# Nanobody Recognition of a Bacterial Thioredoxin: A Case Study

The target is thioredoxin from Endozoicomonadaceae.

Target sequence: MSVIELNDYDHFKNIKSQSDWVLLDFWASWCGPCKMMLPILDKVSEAYIGTVTTIKANVDELQPLASEFNIRGVPTLILLHKGNMVDQLVGAHPEKAVHQWLSQHIF

Starting nanobody, numbered sequentially along the chain: QVQLQESGGGLVQAGGSLRLSCAASGNIFSNYYMGWYRQAPGKEREFVAAIYSETITDYADSVKGRFTISRDNAKNTVYLQMNSLKPEDTAVYYCASGPRRYWGQGTQVTVSS

Computed backbone of the complex, before any changes:
């Protein structure tokens, strides 16, 4: 399992400072579609291991972080490069779409 | 030290076939993103095909039905079978891996009419 669950905001800051590419999944326990994204996130994180650091954040536990990225709904994927937001993917998407979206930025 | 090495390019007449190989110096597991990209003179690099999540494949619209990507994990090699080649397929073809974000050096494919 290569997806890191964020503990707090300091945890996010440490990862952001040490990783070139960060894929950040905002989710919530009440979010049905988020459940379908979890196995997809696992597969995507393995597909880019050592290139993309993949993290997930529970919006109910990390509200300041969700506010920072102006999260209006879940699931939402945020792609960071060198600490800066590059793009976002809102809503649940099939695995192929997540790969296509991610690869167009990395390659 | 080269992580990915492409081979199999060359000159071929339109309608012909070529098989490109991408040999990796380390293990390429079935869940790794492995892709082929190409760059024609004066154009930006474009996506051709990818294989990931075990056997899931994706292709650019321009090559669907003519090109097939495959993987042999025992040989640490990814292949691109190119059939019904057209002059528009002329380009340098690059192999790419998601892990460690590595690119090969490229192999030239030239399709004459």

All structures here are modelled, and each effect on binding is a computed judgement, drawn from how a structure prediction model scored the interface; nothing has been measured.

## 1. Arg100Ser

The Arg100Ser design is predicted to bind the target better than the starting nanobody. Residue 100 sits in CDR3, where the arginine makes a hydrogen bond to target Thr51 through its backbone, not its side chain. Serine gives up that bond and only grazes Thr51 and Phe107. The backbone of binder Pro99 picks up a bond to Thr51 instead, while binder Arg101 loses its hydrogen bonds to Thr51 and Ile106. The contacts do not add up to an obvious gain; one inference is that a long, charged side chain has little to pair with beside uncharged Thr51 and Phe107. Ser100 is carried forward into the new baseline.

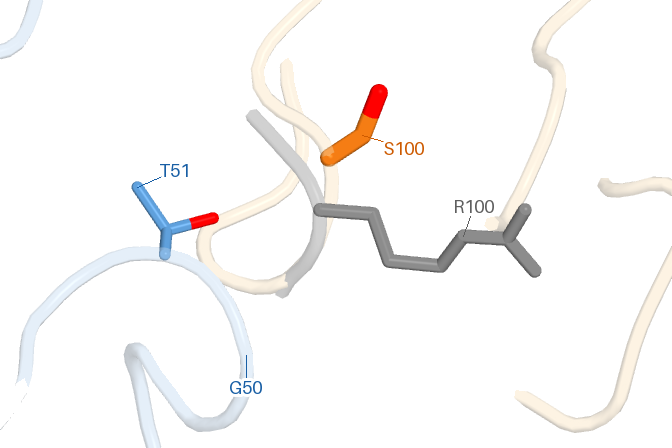
Close-up of Arg100Ser, with the old side chain in gray, the new one in orange, and target residues Gly50 and Thr51 in blue. In every panel, a dashed line is a polar contact in that particular model; the text counts only contacts that most of the models share.

## 2. Gly98Thr with Ser100Pro

Affinity annotation (Gly98Thr, Ser100Pro): a large predicted decline from the baseline. Both swaps fall in CDR3. In the baseline, Gly98 makes a backbone hydrogen bond to target Thr51, and Ser100 lightly touches Thr51 and Phe107. With threonine and proline in place, the model no longer settles on a trustworthy placement, so no new contacts can be read. Threonine adds bulk where glycine had no side chain, which may be part of the trouble, but the two swaps came together and neither can be blamed alone. The baseline stays as it was.

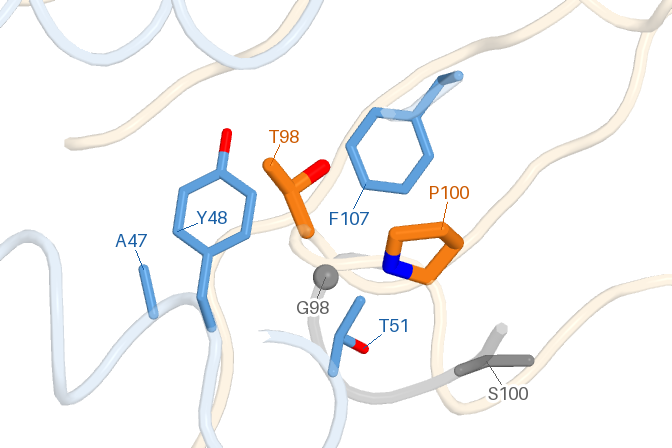
Close-up of Gly98Thr and Ser100Pro, with target residues Ala47, Tyr48, Thr51 and Phe107.

## 3. Tyr52Leu with Ser100Tyr

Following Tyr52Leu and Ser100Tyr, this binder is predicted to bind the target far more weakly. Tyr52, in CDR2, lies against target Lys96 and His99; Ser100, in CDR3, makes only light contact with Thr51 and Phe107. Once both are changed, the predicted placement is too uncertain to interpret. Leucine lacks the aromatic ring and the hydroxyl that tyrosine offers to Lys96 and His99, a plausible loss, though the pairing leaves the share of each swap unknown. Neither is kept.

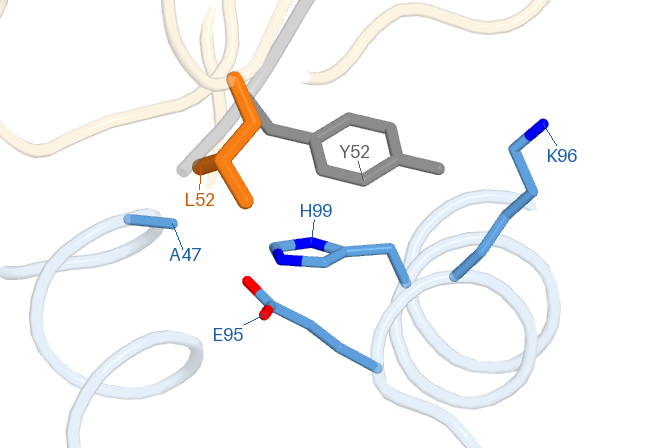
Close-up of Tyr52Leu, laid onto the earlier design's pose, with target residues Ala47, Glu95, Lys96 and His99.

## 4. Gly98Arg

Change: Gly98Arg. Predicted effect on the binder's hold on the target: much looser. This swap tests position 98 of CDR3 by itself. Glycine contributes through its backbone, with a hydrogen bond to target Thr51, and has no side chain to accommodate. Arginine brings a long, positively charged one, and the model loses any reliable view of the complex. The likeliest inference is one of size: the space around residue 98 appears too tight for a large side chain. Glycine remains in the baseline.

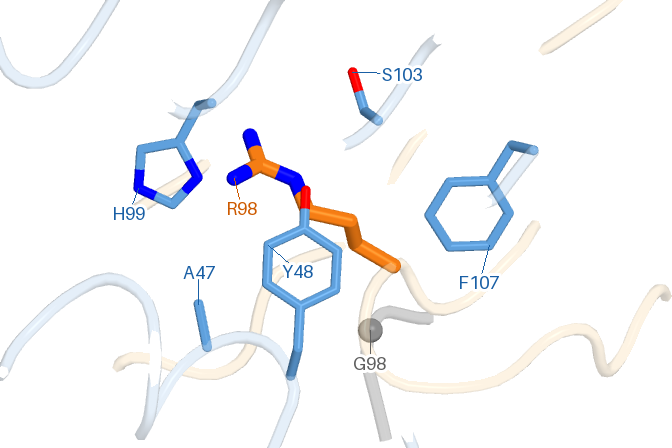
Close-up of Gly98Arg, laid onto the earlier design's pose, with target residues Ala47, Tyr48, His99, Ser103 and Phe107.

## 5. Tyr32Ile

Relative to the baseline, Tyr32Ile probably binds much worse, according to the prediction. Tyr32 belongs to CDR1 and rests against target Ile49. Isoleucine leaves that neighbor and only skims Glu46 and Ala47. Nearby, binder Asn31 gains contact with Glu46, while binder Ser53 loses a hydrogen bond to Glu95. These are modest exchanges, and they do not explain a drop of this size. The swap is dropped, and tyrosine stays at 32.

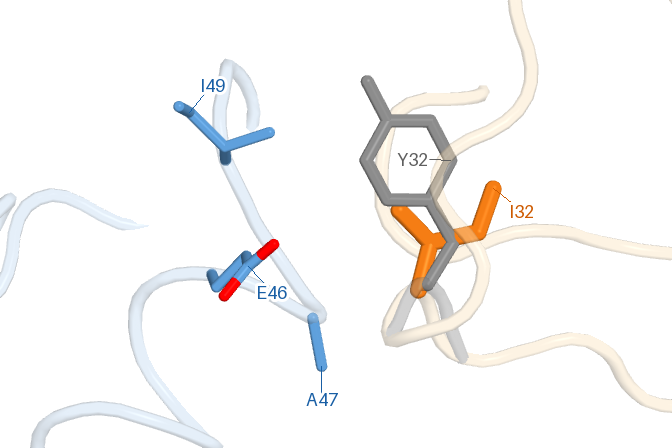
Close-up of Tyr32Ile, with target residues Glu46, Ala47 and Ile49.

## 6. Phe29Ser

The Phe29Ser design is predicted to bind the target better. Residue 29, in CDR1, has no steady contact with the target either as phenylalanine or as serine, so any benefit must be indirect. Elsewhere, binder Tyr52 extends its contact to target Gln100, and binder Ile56 settles against Glu95 and Lys96; the hydrogen bond from Ser53 to Glu95 is lost. Why a change at 29 should bring this about is not visible in the contacts. Ser29 joins Ser100 in the new baseline.

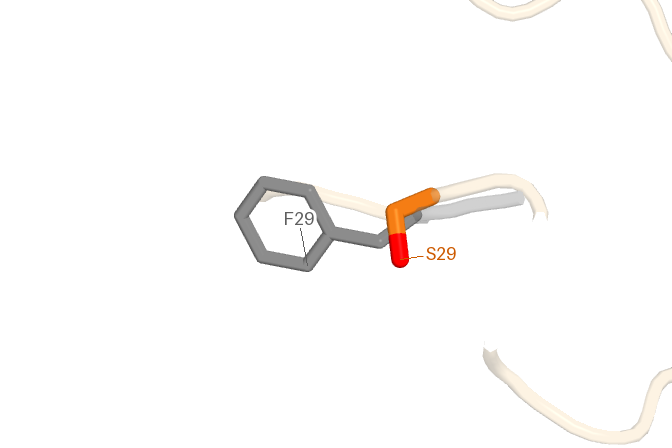
Close-up of Phe29Ser, where no target residue is close enough to be drawn.

## 7. Gly98Glu

Affinity annotation (Gly98Glu): a large predicted decline from the baseline. The swap returns to the CDR3 glycine whose backbone bonds to target Thr51, this time with a negative charge. No dependable placement emerges, so the fate of that bond is unknown. Arginine, of opposite charge, failed here too, which suggests that the sign of the charge is not the deciding factor and that the added side chain itself is the burden. Gly98 is retained.

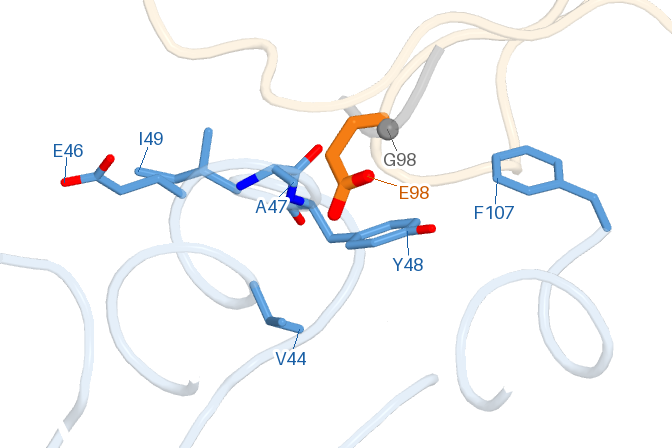
Close-up of Gly98Glu, laid onto the earlier design's pose, with target residues Val44, Glu46, Ala47, Tyr48, Ile49 and Phe107.

## 8. Gly98Ile

Following Gly98Ile, this binder is predicted to hold the target far more weakly. Isoleucine carries no charge and is thoroughly nonpolar, so it asks whether a greasy side chain at this CDR3 position could profit from neighbors such as target Ala47 and Phe107. The model gives no trustworthy arrangement to support that idea. Bulk again looks like the simplest inference, since glycine's known contribution, the bond to Thr51, needs only its backbone. The baseline is unchanged.

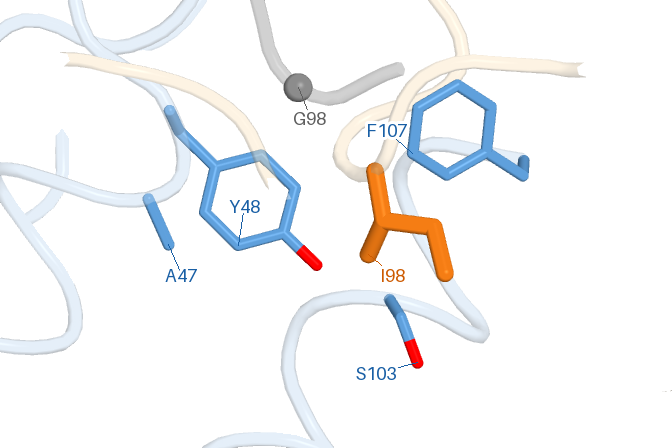
Close-up of Gly98Ile, laid onto the earlier design's pose, with target residues Ala47, Tyr48, Ser103 and Phe107.

## 9. Tyr33Trp

Change: Tyr33Trp. Predicted effect on the binder's hold on the target: much looser. Tyr33, in CDR1, is among the best-connected residues of the baseline. Its backbone shares a hydrogen bond with the backbone of target Ala47, and its side chain lies among Ala47, Tyr48, Ser103 and Phe107. Tryptophan is also aromatic but larger, and with it the predicted placement becomes unreliable. Aromatic character alone is evidently not enough in the model; the extra size may not fit among these neighbors. Tyrosine is kept.

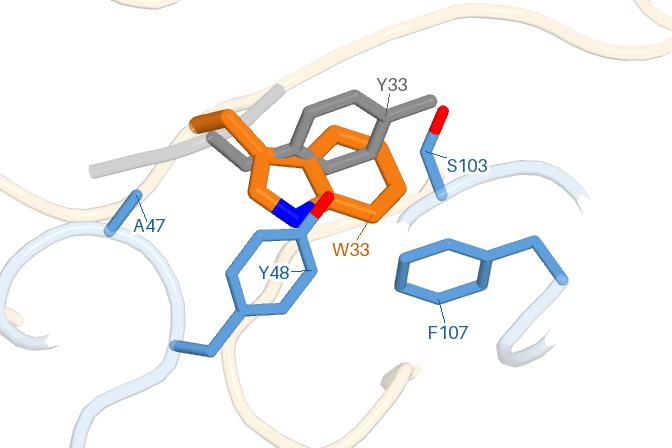
Close-up of Tyr33Trp, laid onto the earlier design's pose, with target residues Ala47, Tyr48, Ser103 and Phe107.

## 10. Gly98Trp

Relative to the baseline, Gly98Trp probably binds much worse, as far as the prediction can tell. This puts the largest natural side chain at the CDR3 position where glycine has none. Target Phe107 is close by, and an aromatic partner for it might seem attractive on paper, yet the model finds no pose it can stand behind. The inference from size applies with particular force here. Glycine, with its backbone bond to Thr51, stays in place.

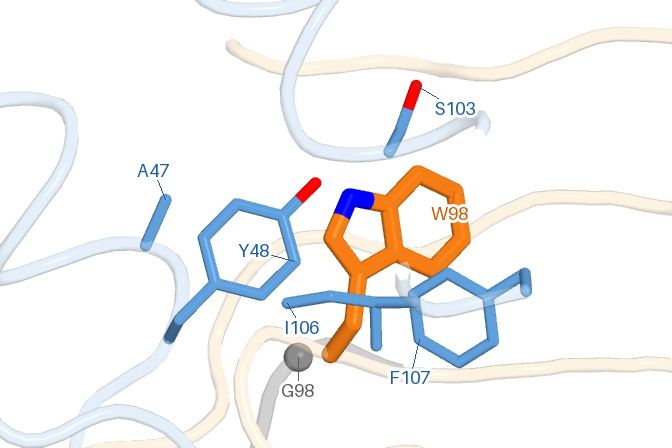
Close-up of Gly98Trp, laid onto the earlier design's pose, with target residues Ala47, Tyr48, Ser103, Ile106 and Phe107.

## 11. Gly98Asn

The Gly98Asn design is predicted to bind the target far worse. Asparagine is a gentler test of this CDR3 position: polar, uncharged and much smaller than tryptophan or arginine. Even so, the interface is not predicted with any confidence, and whether the backbone bond to target Thr51 survives cannot be said. The result suggests that even a moderate side chain is too much at 98. The swap is not carried forward.

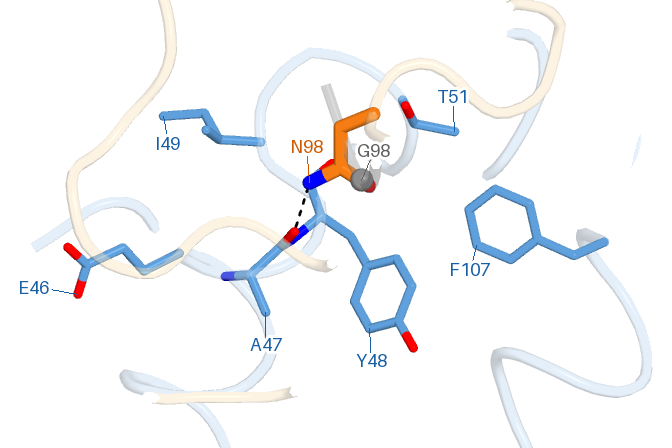
Close-up of Gly98Asn, with target residues Glu46, Ala47, Tyr48, Ile49, Thr51 and Phe107.

## 12. Tyr52Phe

Affinity annotation (Tyr52Phe): a plain predicted decline from the baseline. In CDR2, Tyr52 lies against target Lys96, His99 and Gln100. Phenylalanine differs only in lacking the hydroxyl; it keeps His99 and Gln100 but loses Lys96, and binder Tyr33 gives up its contact with Ala47. Because these CDR2 neighbors are polar or charged, the inference is that a ring with a polar group suits them better than a bare one. Tyrosine remains at 52.

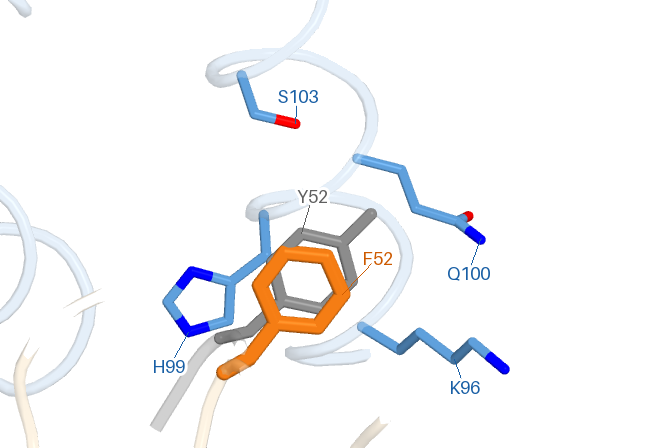
Close-up of Tyr52Phe, with target residues Lys96, His99, Gln100 and Ser103.

## 13. Tyr52Leu

Following Tyr52Leu, this binder is predicted to bind the target far more weakly. Here the leucine swap stands alone, without a change at 100. Tyrosine's contacts with target Lys96, His99 and Gln100 are replaced by a placement too uncertain to read. Phenylalanine, which keeps the ring, costs less than leucine, which does not, so aromaticity itself seems to matter at this CDR2 position. The baseline keeps Tyr52.

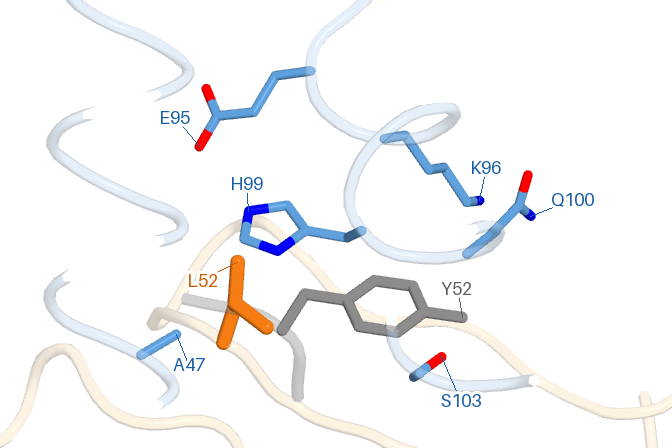
Close-up of Tyr52Leu, laid onto the earlier design's pose, with target residues Ala47, Glu95, Lys96, His99, Gln100 and Ser103.

## 14. Asn31Val

Change: Asn31Val. Predicted effect on the binder's hold on the target: much looser. Asn31 sits in CDR1 and makes only light contact with target Glu46 and Ala47. Valine is of similar size but nonpolar, and the model can no longer place the complex reliably. A polar side chain is the more natural companion for charged Glu46, which may account for some of the loss, although so slight a contact hardly predicts so large an effect. Asparagine is retained.

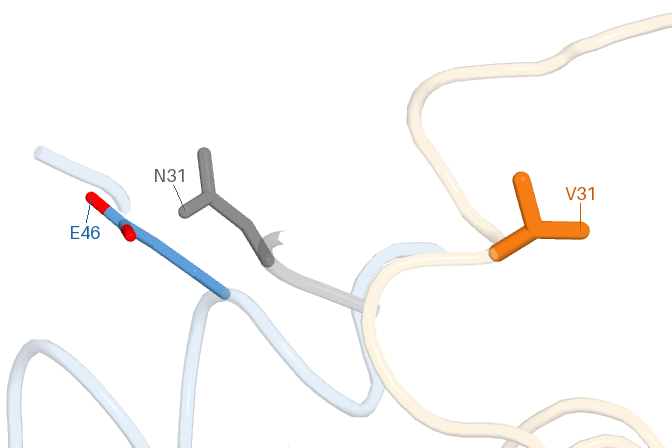
Close-up of Asn31Val, laid onto the earlier design's pose, with target residue Glu46.

## 15. Pro99Gly

Relative to the baseline, Pro99Gly probably binds worse, by a plain margin in the prediction. Pro99, in CDR3, makes a backbone hydrogen bond to target Thr51. With glycine the bond disappears, leaving light touches on Ala47 and Thr51. Glycine also has no side chain to offer these neighbors, and that absence may contribute. The swap is set aside, and proline stays.

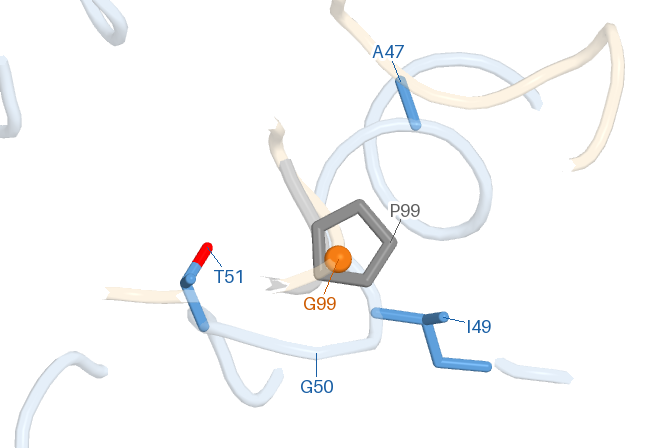
Close-up of Pro99Gly, with target residues Ala47, Ile49, Gly50 and Thr51.

## 16. Ser53Leu

The Ser53Leu design is predicted to bind the target far worse. Ser53 is a small CDR2 residue that just reaches target Glu95 and His99. Leucine is larger and nonpolar, and no reliable interface is predicted with it. The inference is that a greasy side chain is poorly suited to a spot beside charged Glu95 and polar His99, though its extra bulk could matter equally. Serine stays in the baseline.

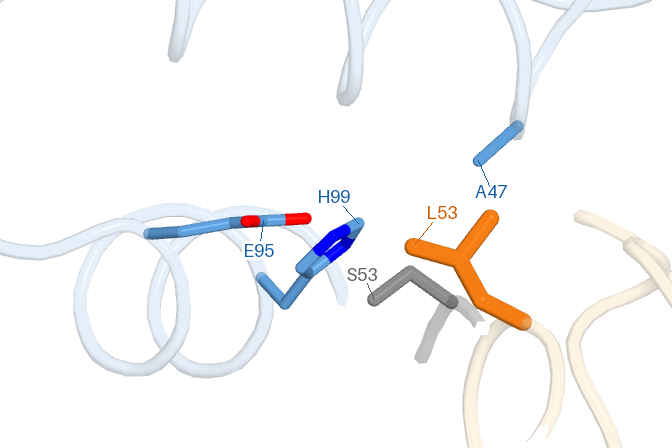
Close-up of Ser53Leu, with target residues Ala47, Glu95 and His99.

## 17. Ile56Asn

Affinity annotation (Ile56Asn): a large predicted decline from the baseline. Ile56, also in CDR2, rests against target Glu95 and Lys96. Asparagine might look like a better match for two charged residues, but the model loses confidence in the whole arrangement. Isoleucine probably works here through its nonpolar bulk, which the shorter, polar asparagine cannot replace. Ile56 is kept.

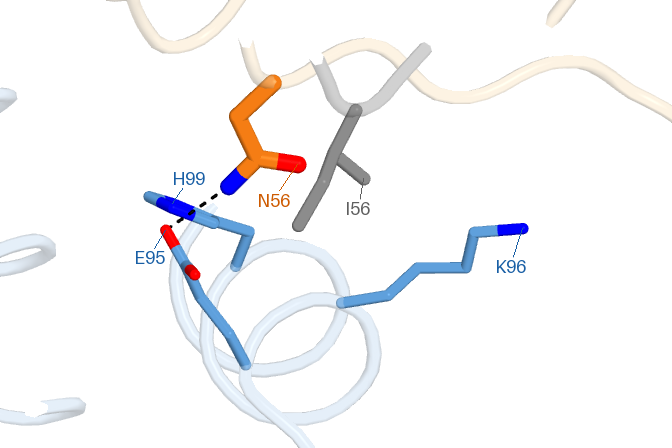
Close-up of Ile56Asn, with target residues Glu95, Lys96 and His99.

## 18. Tyr32Ala with Pro99Ala

Following Tyr32Ala and Pro99Ala, this binder is predicted to bind the target more strongly. In CDR1, Tyr32 had rested against target Ile49; Ala32 merely brushes Glu46 and Ala47. In CDR3, Pro99 had made a backbone bond to Thr51; Ala99 has only faint contact with Ala47, Ile49 and Thr51. Both positions thus lose contact, while binder Ser29 gains a hydrogen bond to Glu46. That bond may help, but the contacts do not fully explain the gain, and the pair cannot be separated. Both alanines enter the new baseline.

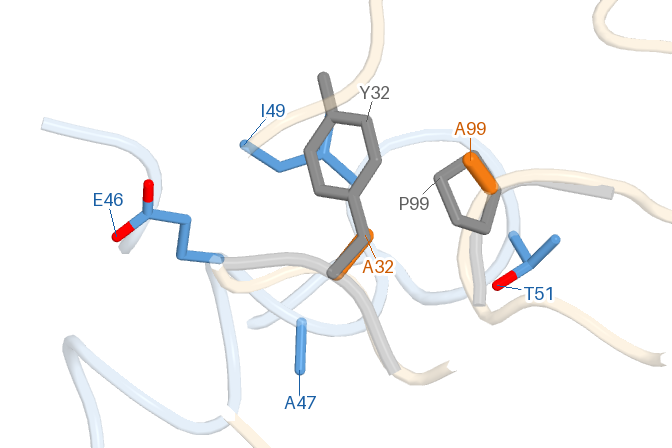
Close-up of Tyr32Ala and Pro99Ala, with target residues Glu46, Ala47, Ile49 and Thr51.

## 19. Tyr52Ile with Arg101Gln

Change: Tyr52Ile and Arg101Gln. Predicted effect on the binder's hold on the target: much looser. In CDR2, Tyr52 touches target Lys96, His99 and Gln100, whereas Ile52 keeps only His99. In CDR3, residue 101 has the same faint contact with Gly50 and Thr51 before and after. Binder Ser100 gains a backbone bond to Thr51, but binder Asp58 loses its salt bridge with Lys96. The loss of an aromatic ring at 52 is a likely contributor, though the paired swap at 101 prevents a firm assignment. Neither swap is kept.

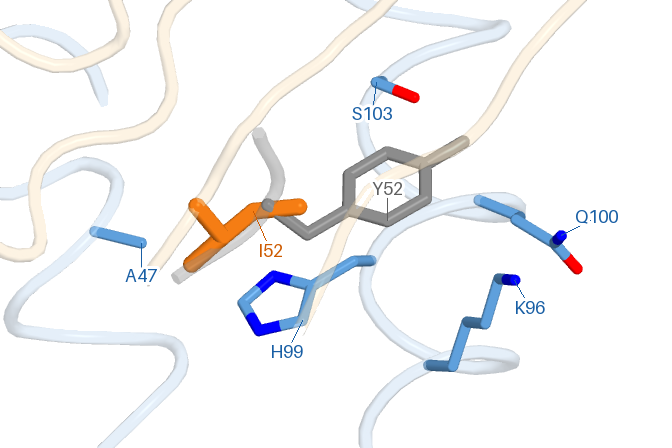
Close-up of Tyr52Ile, with target residues Ala47, Lys96, His99, Gln100 and Ser103.

## The best design

The best design overall is the one that carries Phe29Ser, Tyr32Ala, Pro99Ala and Arg100Ser. It is predicted to bind far better than the starting nanobody, and its modelled interface is a confident one.

Best nanobody sequence: QVQLQESGGGLVQAGGSLRLSCAASGNISSNAYMGWYRQAPGKEREFVAAIYSETITDYADSVKGRFTISRDNAKNTVYLQMNSLKPEDTAVYYCASGASRYWGQGTQVTVSS

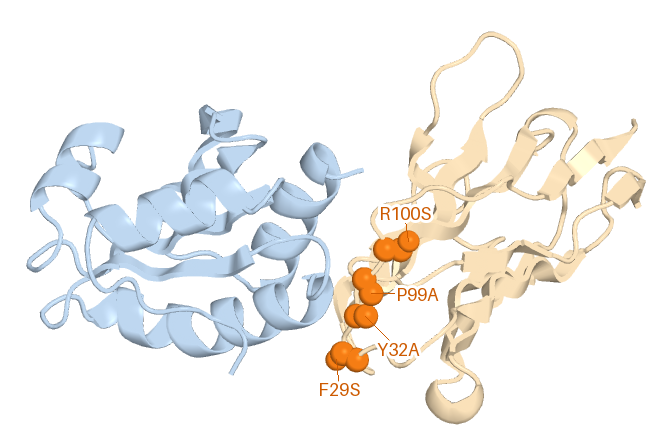
The whole final complex, with the target in pale blue, the binder in pale orange, and the side chains that differ from the start shown as orange spheres.

## What this target wants from a binder

The predictions favor a binder that meets the target's Lys96, His99 and Gln100 with an aromatic, hydroxyl-bearing side chain. Tyr52 fills that role: phenylalanine costs something, leucine much more, and isoleucine fails in a paired design. Beside it, they favor nonpolar Ile56 against Glu95 and Lys96, and a small, polar Ser53 near Glu95 and His99. Asp58 complements Lys96 by charge and also bonds to Gln100, but it was never varied.

In CDR1, they favor Tyr33 among Ala47, Tyr48, Ser103 and Phe107, with tryptophan a poor substitute. Polar residues suit the neighborhood of Glu46: Asn31 outperforms valine, and Ser29 outperforms phenylalanine, eventually bonding to Glu46. Position 32 is less settled, since isoleucine alone does badly while alanine does well only in company with Ala99.

In CDR3, the clearest advice is to leave Gly98 alone. Its backbone bonds to Thr51, and arginine, glutamate, isoleucine, tryptophan and asparagine each fail there, as does threonine in a pair. Ser100 is favored over arginine; proline and tyrosine at 100 were seen only in failing pairs. At 99, glycine is disfavored, and alanine is supported only together with Ala32.

What to avoid, then, is any side chain at 98, nonpolar replacements beside Glu46 and Glu95 at positions 31 and 53, and the loss of the aromatic ring at 52. Counting contacts is not a sufficient guide: several favored swaps give up contacts where they are made, and the reasons for their predicted gains remain partly open.